Researcher: The target is the bacterial chemotaxis protein CheW: MQTAQQQQQQHAGTEMVQLATFFLGDELFGVNTLHVQEILTYQEITSVPLAPDYVRGLINLRGQIVTVIDLRCRLGFEKLPDEKTSMNLIVNSDEGLMSLLVDNIGNVLDIPVDRLVPPPGTIRGVAVHYIQDVCQLEDELLIVLDLQSVLQLA

The starting design is a 64-residue minibinder: MSERRAILALRRRGKIYRAEVTEAEERNGVLRVRFVFDDVTEEELEELRREKFEGPEAEVERRR

Predicted starting complex, target first:
């Protein structure tokens, strides 16, 4: 009867993590909600010459300047046909606020920590150093991003 | 809380520069910014100042 005992221990001792989820195309990603400040629709972006392609530019968020990362570009996806359909996921980092441009916002999920496993390697074309963990859901794979690696500009 | 500033990476001739936006103002739909670079030589600073910016109007300085 190992299954019943495992179920009790799983619930009694399992720490949960809450993930803000989002999409690039059909692929589902997540980051810890502790890093998420807010979610916004498309904002006018000022491009900055000399910035790498994955640094889309700057936005003015209520008087605060926020650096915008084109997450599709950062992770090696093709650009959206119409960028104005994108969303801004505003995240905190040690260097300040940044925005991740994403296709759409998913549900906030509570995931048991023991269901998060290290990536075996490149998944869905995303290099492993951008991936903190993965979790198999009923109909799709959730890729938890290593936010520090994604936001590293230099 | 502590004031937060925008940080950018700028790439020129294979070198990546970290810049901080310390001032920003918008006039007539044009963002005017001041980039402050850490750890650049005088020569690098002058090269960065000569770059044509096709978005924001920009001032380029070195952190004192």
């Amino acid at each position: 009867m190992q299954t019943a005992q495992q179920q009790q221990q799983q619930h009694a001792g399992t720490e949960m993590v809450q993930l803000a989820t989002f999409f690039l195309g059909d692929e589902l990603f997540g980051v810890n909600t502790l890093h998420v400040q807010e979610i916004l629709t498309y904002q006018e972006i000022t491009s900055v010459p000399l910035a790498p392609d994955y640094v889309r530019g700057l936005i003015n968020l209520r008087g605060q300047i926020v650096t915008v990362i084109d997450l599709r570009c950062r992770l090696g996806f093709e650009k959206l046909p119409d960028e104005k359909t994108s969303m801004n996921l505003i995240v905190n980092s040690d260097e300040g606020l940044m925005s991740l441009l994403v296709d759409n916002i998913g549900n906030v999920l509570d995931i048991p920590v023991d269901r998060l496993v290290p990536p075996p390697g490149t998944i869905r074309g995303v290099a492993v150093h951008y991936i903190q963990d993965v979790c198999q859901l009923e109909d799709e794979l959730l890729i938890v991003l290593d936010l520090q690696s994604v936001l590293q500009l230099a | 809380m502590s004031e937060r500033r925008a940080i950018l990476a700028l790439r020129r001739r294979g070198k990546i520069y970290r810049a901080e936006v310390t001032e920003a103002e918008e006039r007539n739909g044009v963002l005017r910014v001041r980039f402050v670079f850490d750890d650049v030589t005088e020569e690098e600073l002058e090269e960065l100042r000569r770059e044509k910016f096709e978005g924001p109007e920009a001032e380029v300085e070195r952190r004192r």

How does it sit on CheW?

Modeller: It has no reliable placement, so none of its residues can be assigned a partner on the target. Every structure and outcome here is computed, not measured, and reflects how a model judges the interface.

Researcher: The first trial swaps L to E at position 10, in the binder's first strand.

Modeller: That is predicted to be harmful. The binder stays unplaced, so contacts cannot explain it, though trading a hydrophobic side chain for a charge may be unfavorable here.

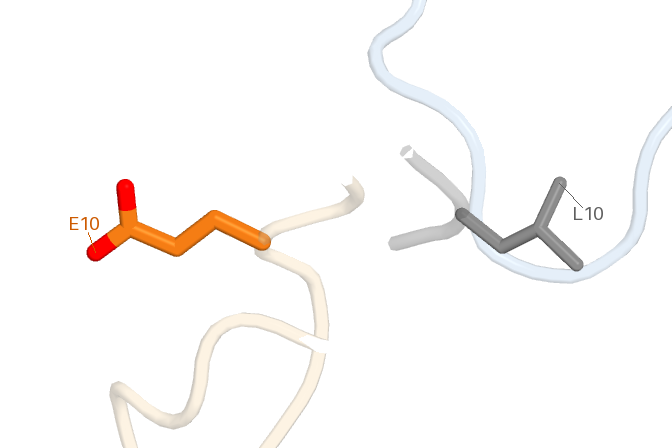
Position 10, L to E, with the old binder overlaid on the new pose and the old side chain gray, the new one orange and target residues blue, though none is near enough to draw. Here and below, any dashes link polar atoms that lie close in one sampled model; the text goes by what most predictions agree on, which may be fewer bonds.

Researcher: What about L to R at position 48 with F to Y at position 53, both in the helix?

Modeller: The pair ranks level with the start. Making these positions more polar brings no settled pose.

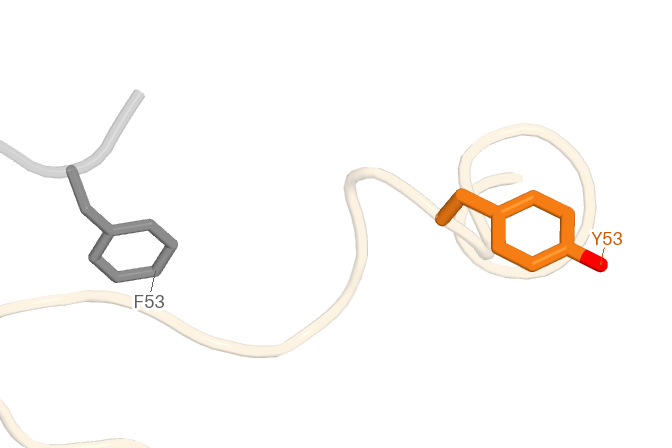
Position 53, F to Y, with the old binder overlaid on the new pose and no target residue near enough to draw.

Researcher: Also in the helix, E to I at position 51 and E to F at position 54?

Modeller: This underperforms in silico. Two acidic side chains become hydrophobic, but the pose remains uncertain and neither swap can be singled out.

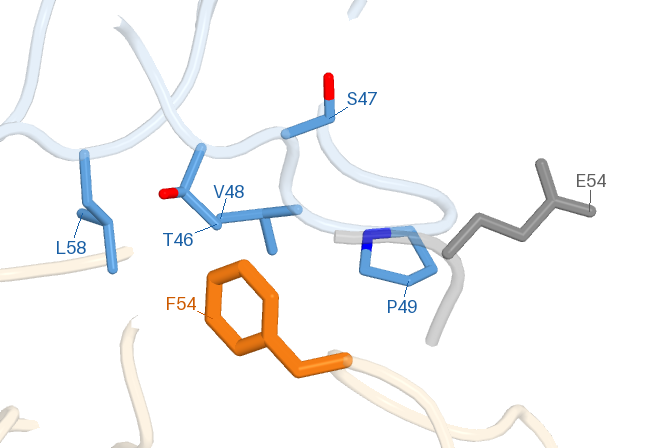
Position 54, E to F, with the old binder overlaid on the new pose, beside target T46, S47, V48, P49 and L58.

Researcher: And I to V at position 16, in the second strand?

Modeller: It is predicted to be harmless. The side chain loses one carbon and stays branched and hydrophobic, and the binder still has no defined site.

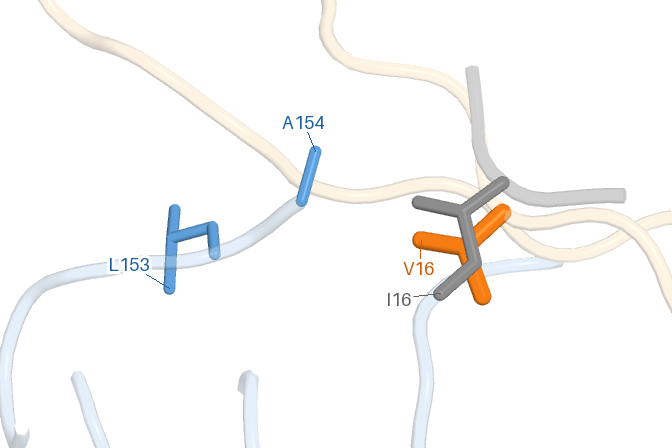
Position 16, I to V, with target L153 and A154.

Researcher: R to H at position 11, in the first strand?

Modeller: The ranking hardly moves. Giving up the long, positive side chain leaves the placement just as unresolved.

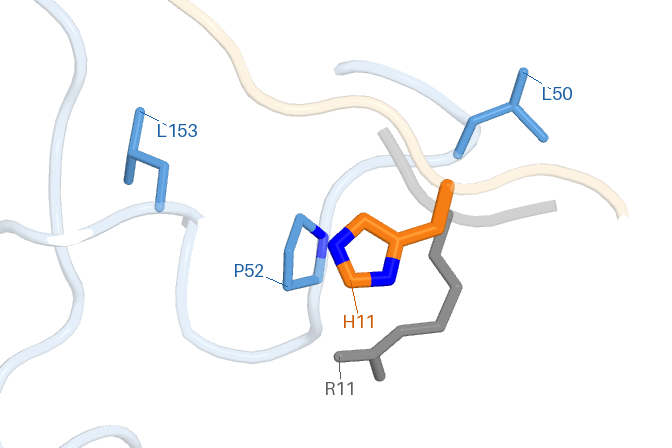
Position 11, R to H, with target L50, P52 and L153.

Researcher: Back in the helix, F to L at position 53?

Modeller: That is also predicted to be harmless. The design seems not to need an aromatic ring there, at least while it is undocked.

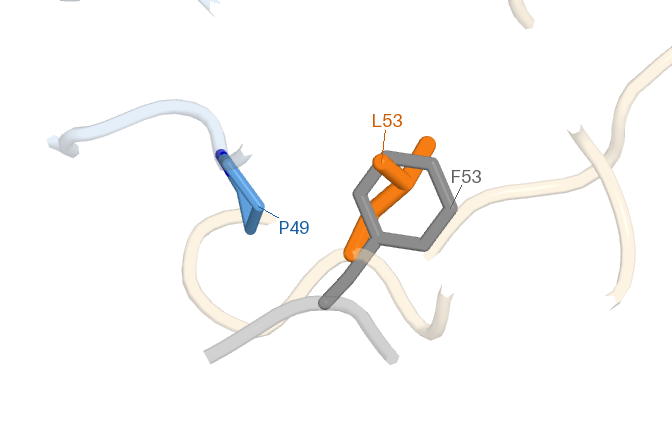
Position 53, F to L, with target P49.

Researcher: And F to H at position 53?

Modeller: It ranks lower, again without a dependable pose. Histidine is more polar than phenylalanine, leucine or tyrosine, so the position may prefer some hydrophobic bulk, but no contact supports that inference.

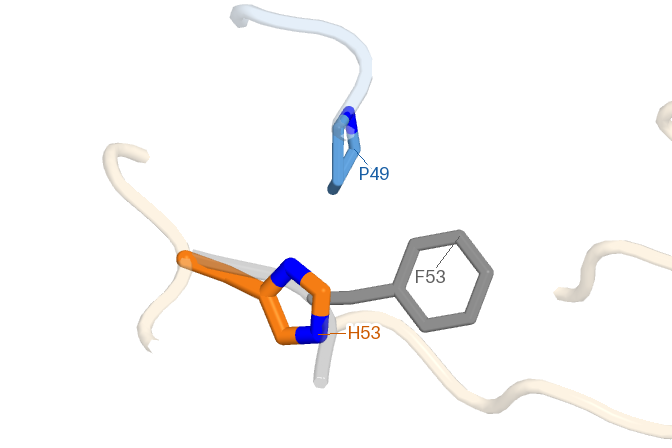
Position 53, F to H, with target P49.

Researcher: Next, L to Y at position 10 with P to A at position 56, in a loop.

Modeller: Together they are predicted to be harmful, with no contacts to say why. Both replacements of L10 rank lower, but here the loop swap could be responsible.

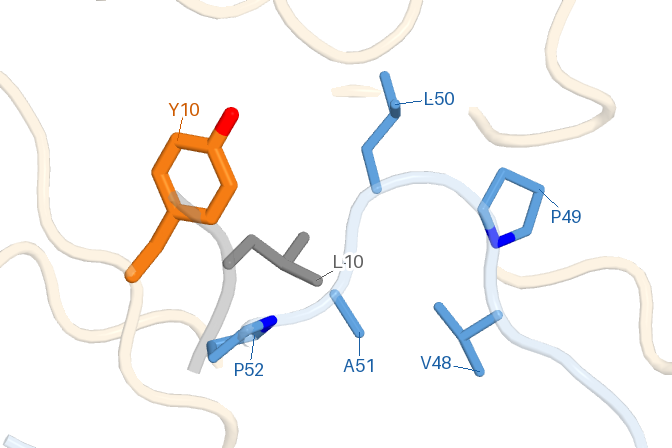
Position 10, L to Y, with target V48, P49, L50, A51 and P52.

Researcher: I to H at position 7, in the first strand?

Modeller: It performs much like the start and finds no firm position either. The starting design remains the current lead.

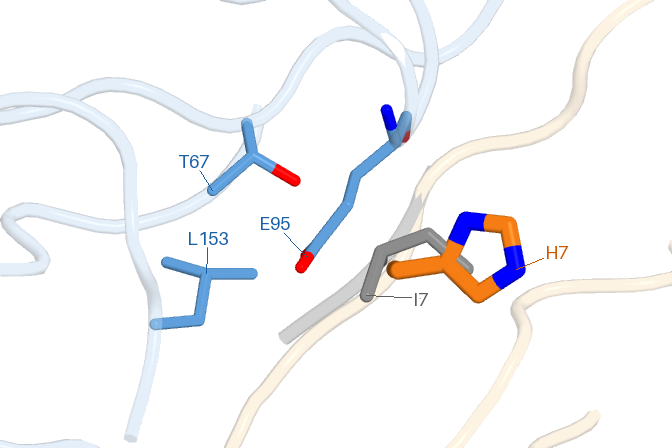
Position 7, I to H, with target T67, E95 and L153.

Researcher: K to L at position 52, in the helix, where the lysine has no known partner?

Modeller: This outperforms the start in silico and becomes the current lead. The binder now has a defined pose, with L52 resting against the target's P49 and L50. That loop is hydrophobic, so it probably accepts leucine more readily than a charged lysine.

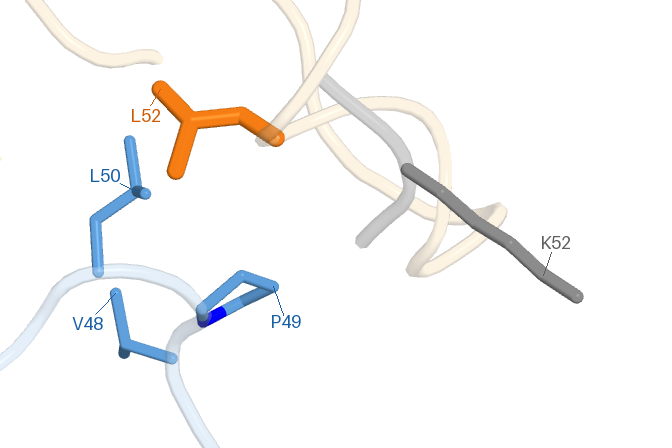
Position 52, K to L, with the old binder overlaid on the new pose, beside target V48, P49 and L50.

Researcher: On that design, P to M at position 56? The proline makes no consistent contact with CheW.

Modeller: It ranks far higher and is carried forward. M56 lies against the target's T46, V48 and P49, so a long, flexible, nonpolar side chain seems to reach a surface that proline cannot. The gain comes despite lost contacts: binder L8 leaves target T67, F35 leaves V48, and L52 leaves L50.

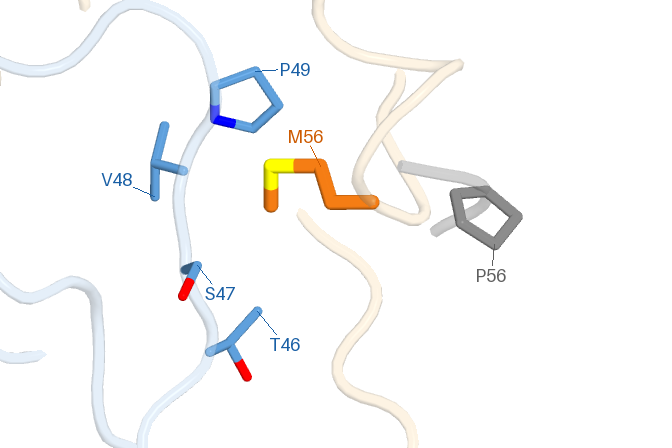
Position 56, P to M, with the old binder overlaid on the new pose, beside target T46, S47, V48 and P49.

Researcher: Now A to P at position 9 with N to D at position 28. A9, in the first strand, touches the target's L153 and A154, while N28, in a loop, has no regular partner.

Modeller: The pair is predicted to be helpful and joins the current lead. P9 nestles against target P52, V55 and L153, while D28 makes no lasting contact. Binder L8 gains target V55, and binder R4 loses a hydrogen bond to the backbone of target S93. The proline ring may fill that hydrophobic patch better than alanine, but the swaps are not tested apart.

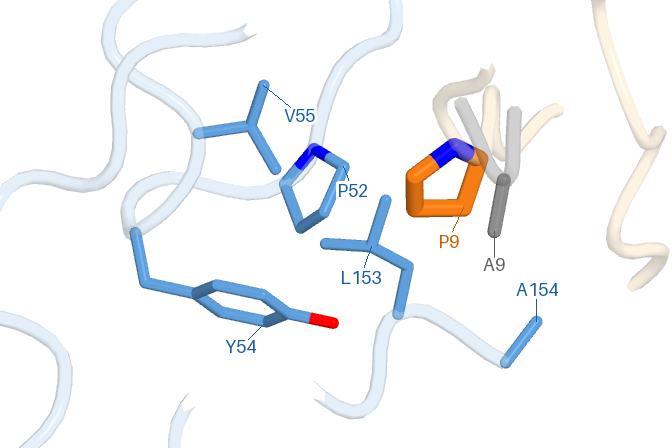
Position 9, A to P, with target P52, Y54, V55, L153 and A154.

Researcher: E to L at position 51? That helix glutamate leans on the target's L50.

Modeller: The swap is predicted to be harmless, but is not kept. L51 touches the same L50 and nothing new. Perhaps glutamate's carbon stem already supplies the packing available there.

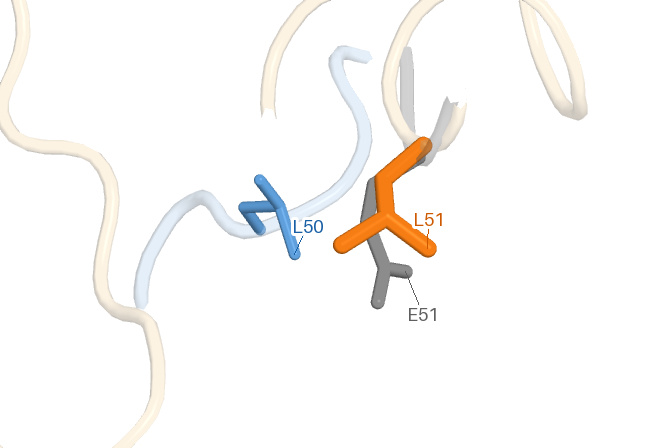
Position 51, E to L, with target L50.

Researcher: M to W at position 56, where the methionine now contacts target V48 and P49?

Modeller: It ranks far lower, so M56 stays. Tryptophan touches target T46, S47, V48 and P49 and hydrogen bonds to the S47 backbone, so the contacts alone don't explain the drop. Its large, rigid ring may disturb a fit that methionine can bend into. Touching more of the target need not make a better design.

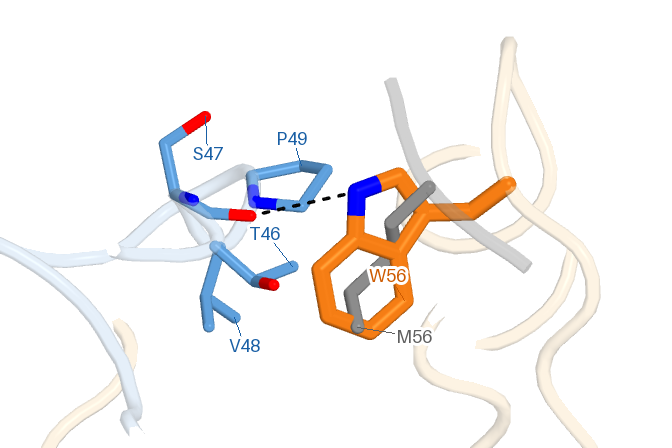
Position 56, M to W, with target T46, S47, V48 and P49.

Researcher: In the first strand, I to R at position 7, L to V at position 8 and R to V at position 11? The backbone of I7 hydrogen bonds to target T67, and L8 lies against target V48, V55 and L58. R11 touches target P52 and shares a backbone-to-backbone hydrogen bond with target L50.

Modeller: This combination outperforms the current lead in silico and replaces it. R7 keeps the T67 bond and adds a salt bridge to target E95. V8 retains V48 and L58 but releases V55, and V11 keeps the L50 bond but releases P52. Binder R4 also settles against E95, and binder R18 hydrogen bonds to the backbone of target A154. The charge pairing may help, as may valine's preference for strands, but no single swap can take the credit.

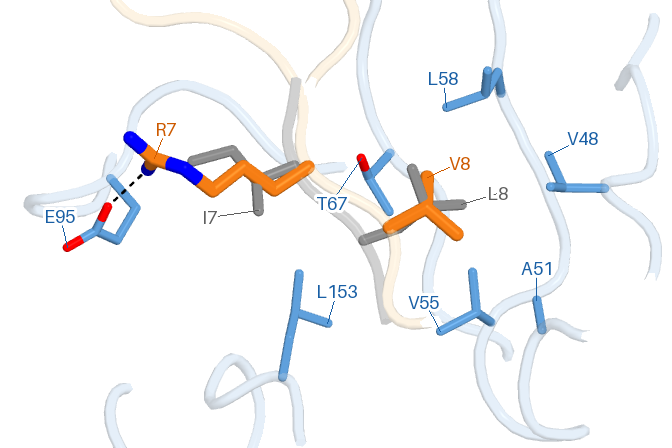
Position 8, L to V, and position 7, I to R, with target V48, A51, V55, L58, T67, E95 and L153.

Researcher: What about R to F at position 7 with M to Y at position 56? R7 holds target T67 and E95, and M56 sits against target V48 and P49.

Modeller: That underperforms by a wide margin in silico, and the binder no longer docks reliably. Phenylalanine cannot form the salt bridge, and tyrosine again puts a rigid aromatic ring at position 56. Either or both could be the cause.

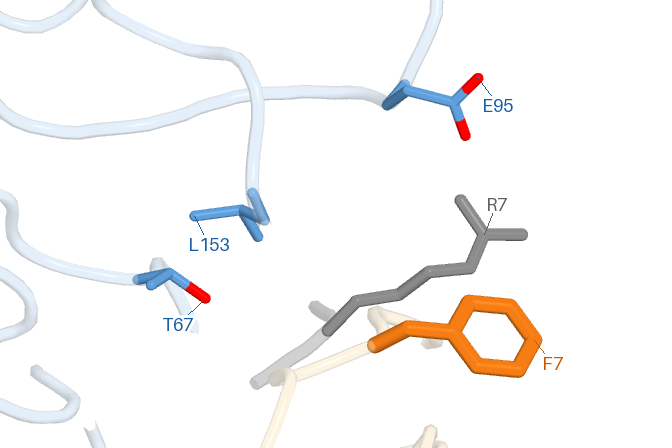
Position 7, R to F, with the variant overlaid on the earlier design's pose, beside target T67, E95 and L153.

Researcher: Which design is best overall?

Modeller: The one carrying R7, V8, P9, V11, D28, L52 and M56. It ranks far higher than the start, and its interface is predicted with confidence.

Its sequence is: MSERRARVPLVRRGKIYRAEVTEAEERDGVLRVRFVFDDVTEEELEELRRELFEGMEAEVERRR

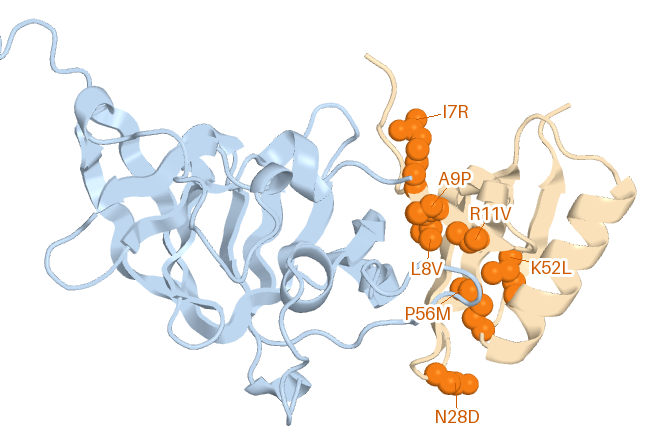
The final complex, with the target pale blue, the binder pale orange and side chains that differ from the start as orange spheres.

Researcher: So what does CheW want from a binder?

Modeller: The predictions favor nonpolar cover for the target's loop from V48 to P52. Leucine at binder position 52 and methionine at 56 have the clearest support, each coming from a single swap. The binder's first strand extends that cover with modest hydrophobic side chains: V8 on target V48 and L58, P9 on P52, V55, L153 and A154, and L10 on L50 and A51. Binder V33 and F35 also meet target L58, while A6, V21, A24 and L31 gather around target I65.

Polar contacts complete the modelled site. Binder positions 7 and 11 hydrogen bond through their backbones to target T67 and L50, and arginine at 7 suits target E95, though its own contribution is not isolated. Binder R4, R18 and E26 hydrogen bond to target D94, A154 and N60, respectively.

The predictions argue against lysine at binder position 52 and against proline or a bulky aromatic at 56. With less certainty, since those designs lack a reliable pose, they also disfavor glutamate at 10 and histidine at 53. Extra hydrophobicity is not enough by itself, as leucine at 51 shows: the side chain has to fit the surface it meets.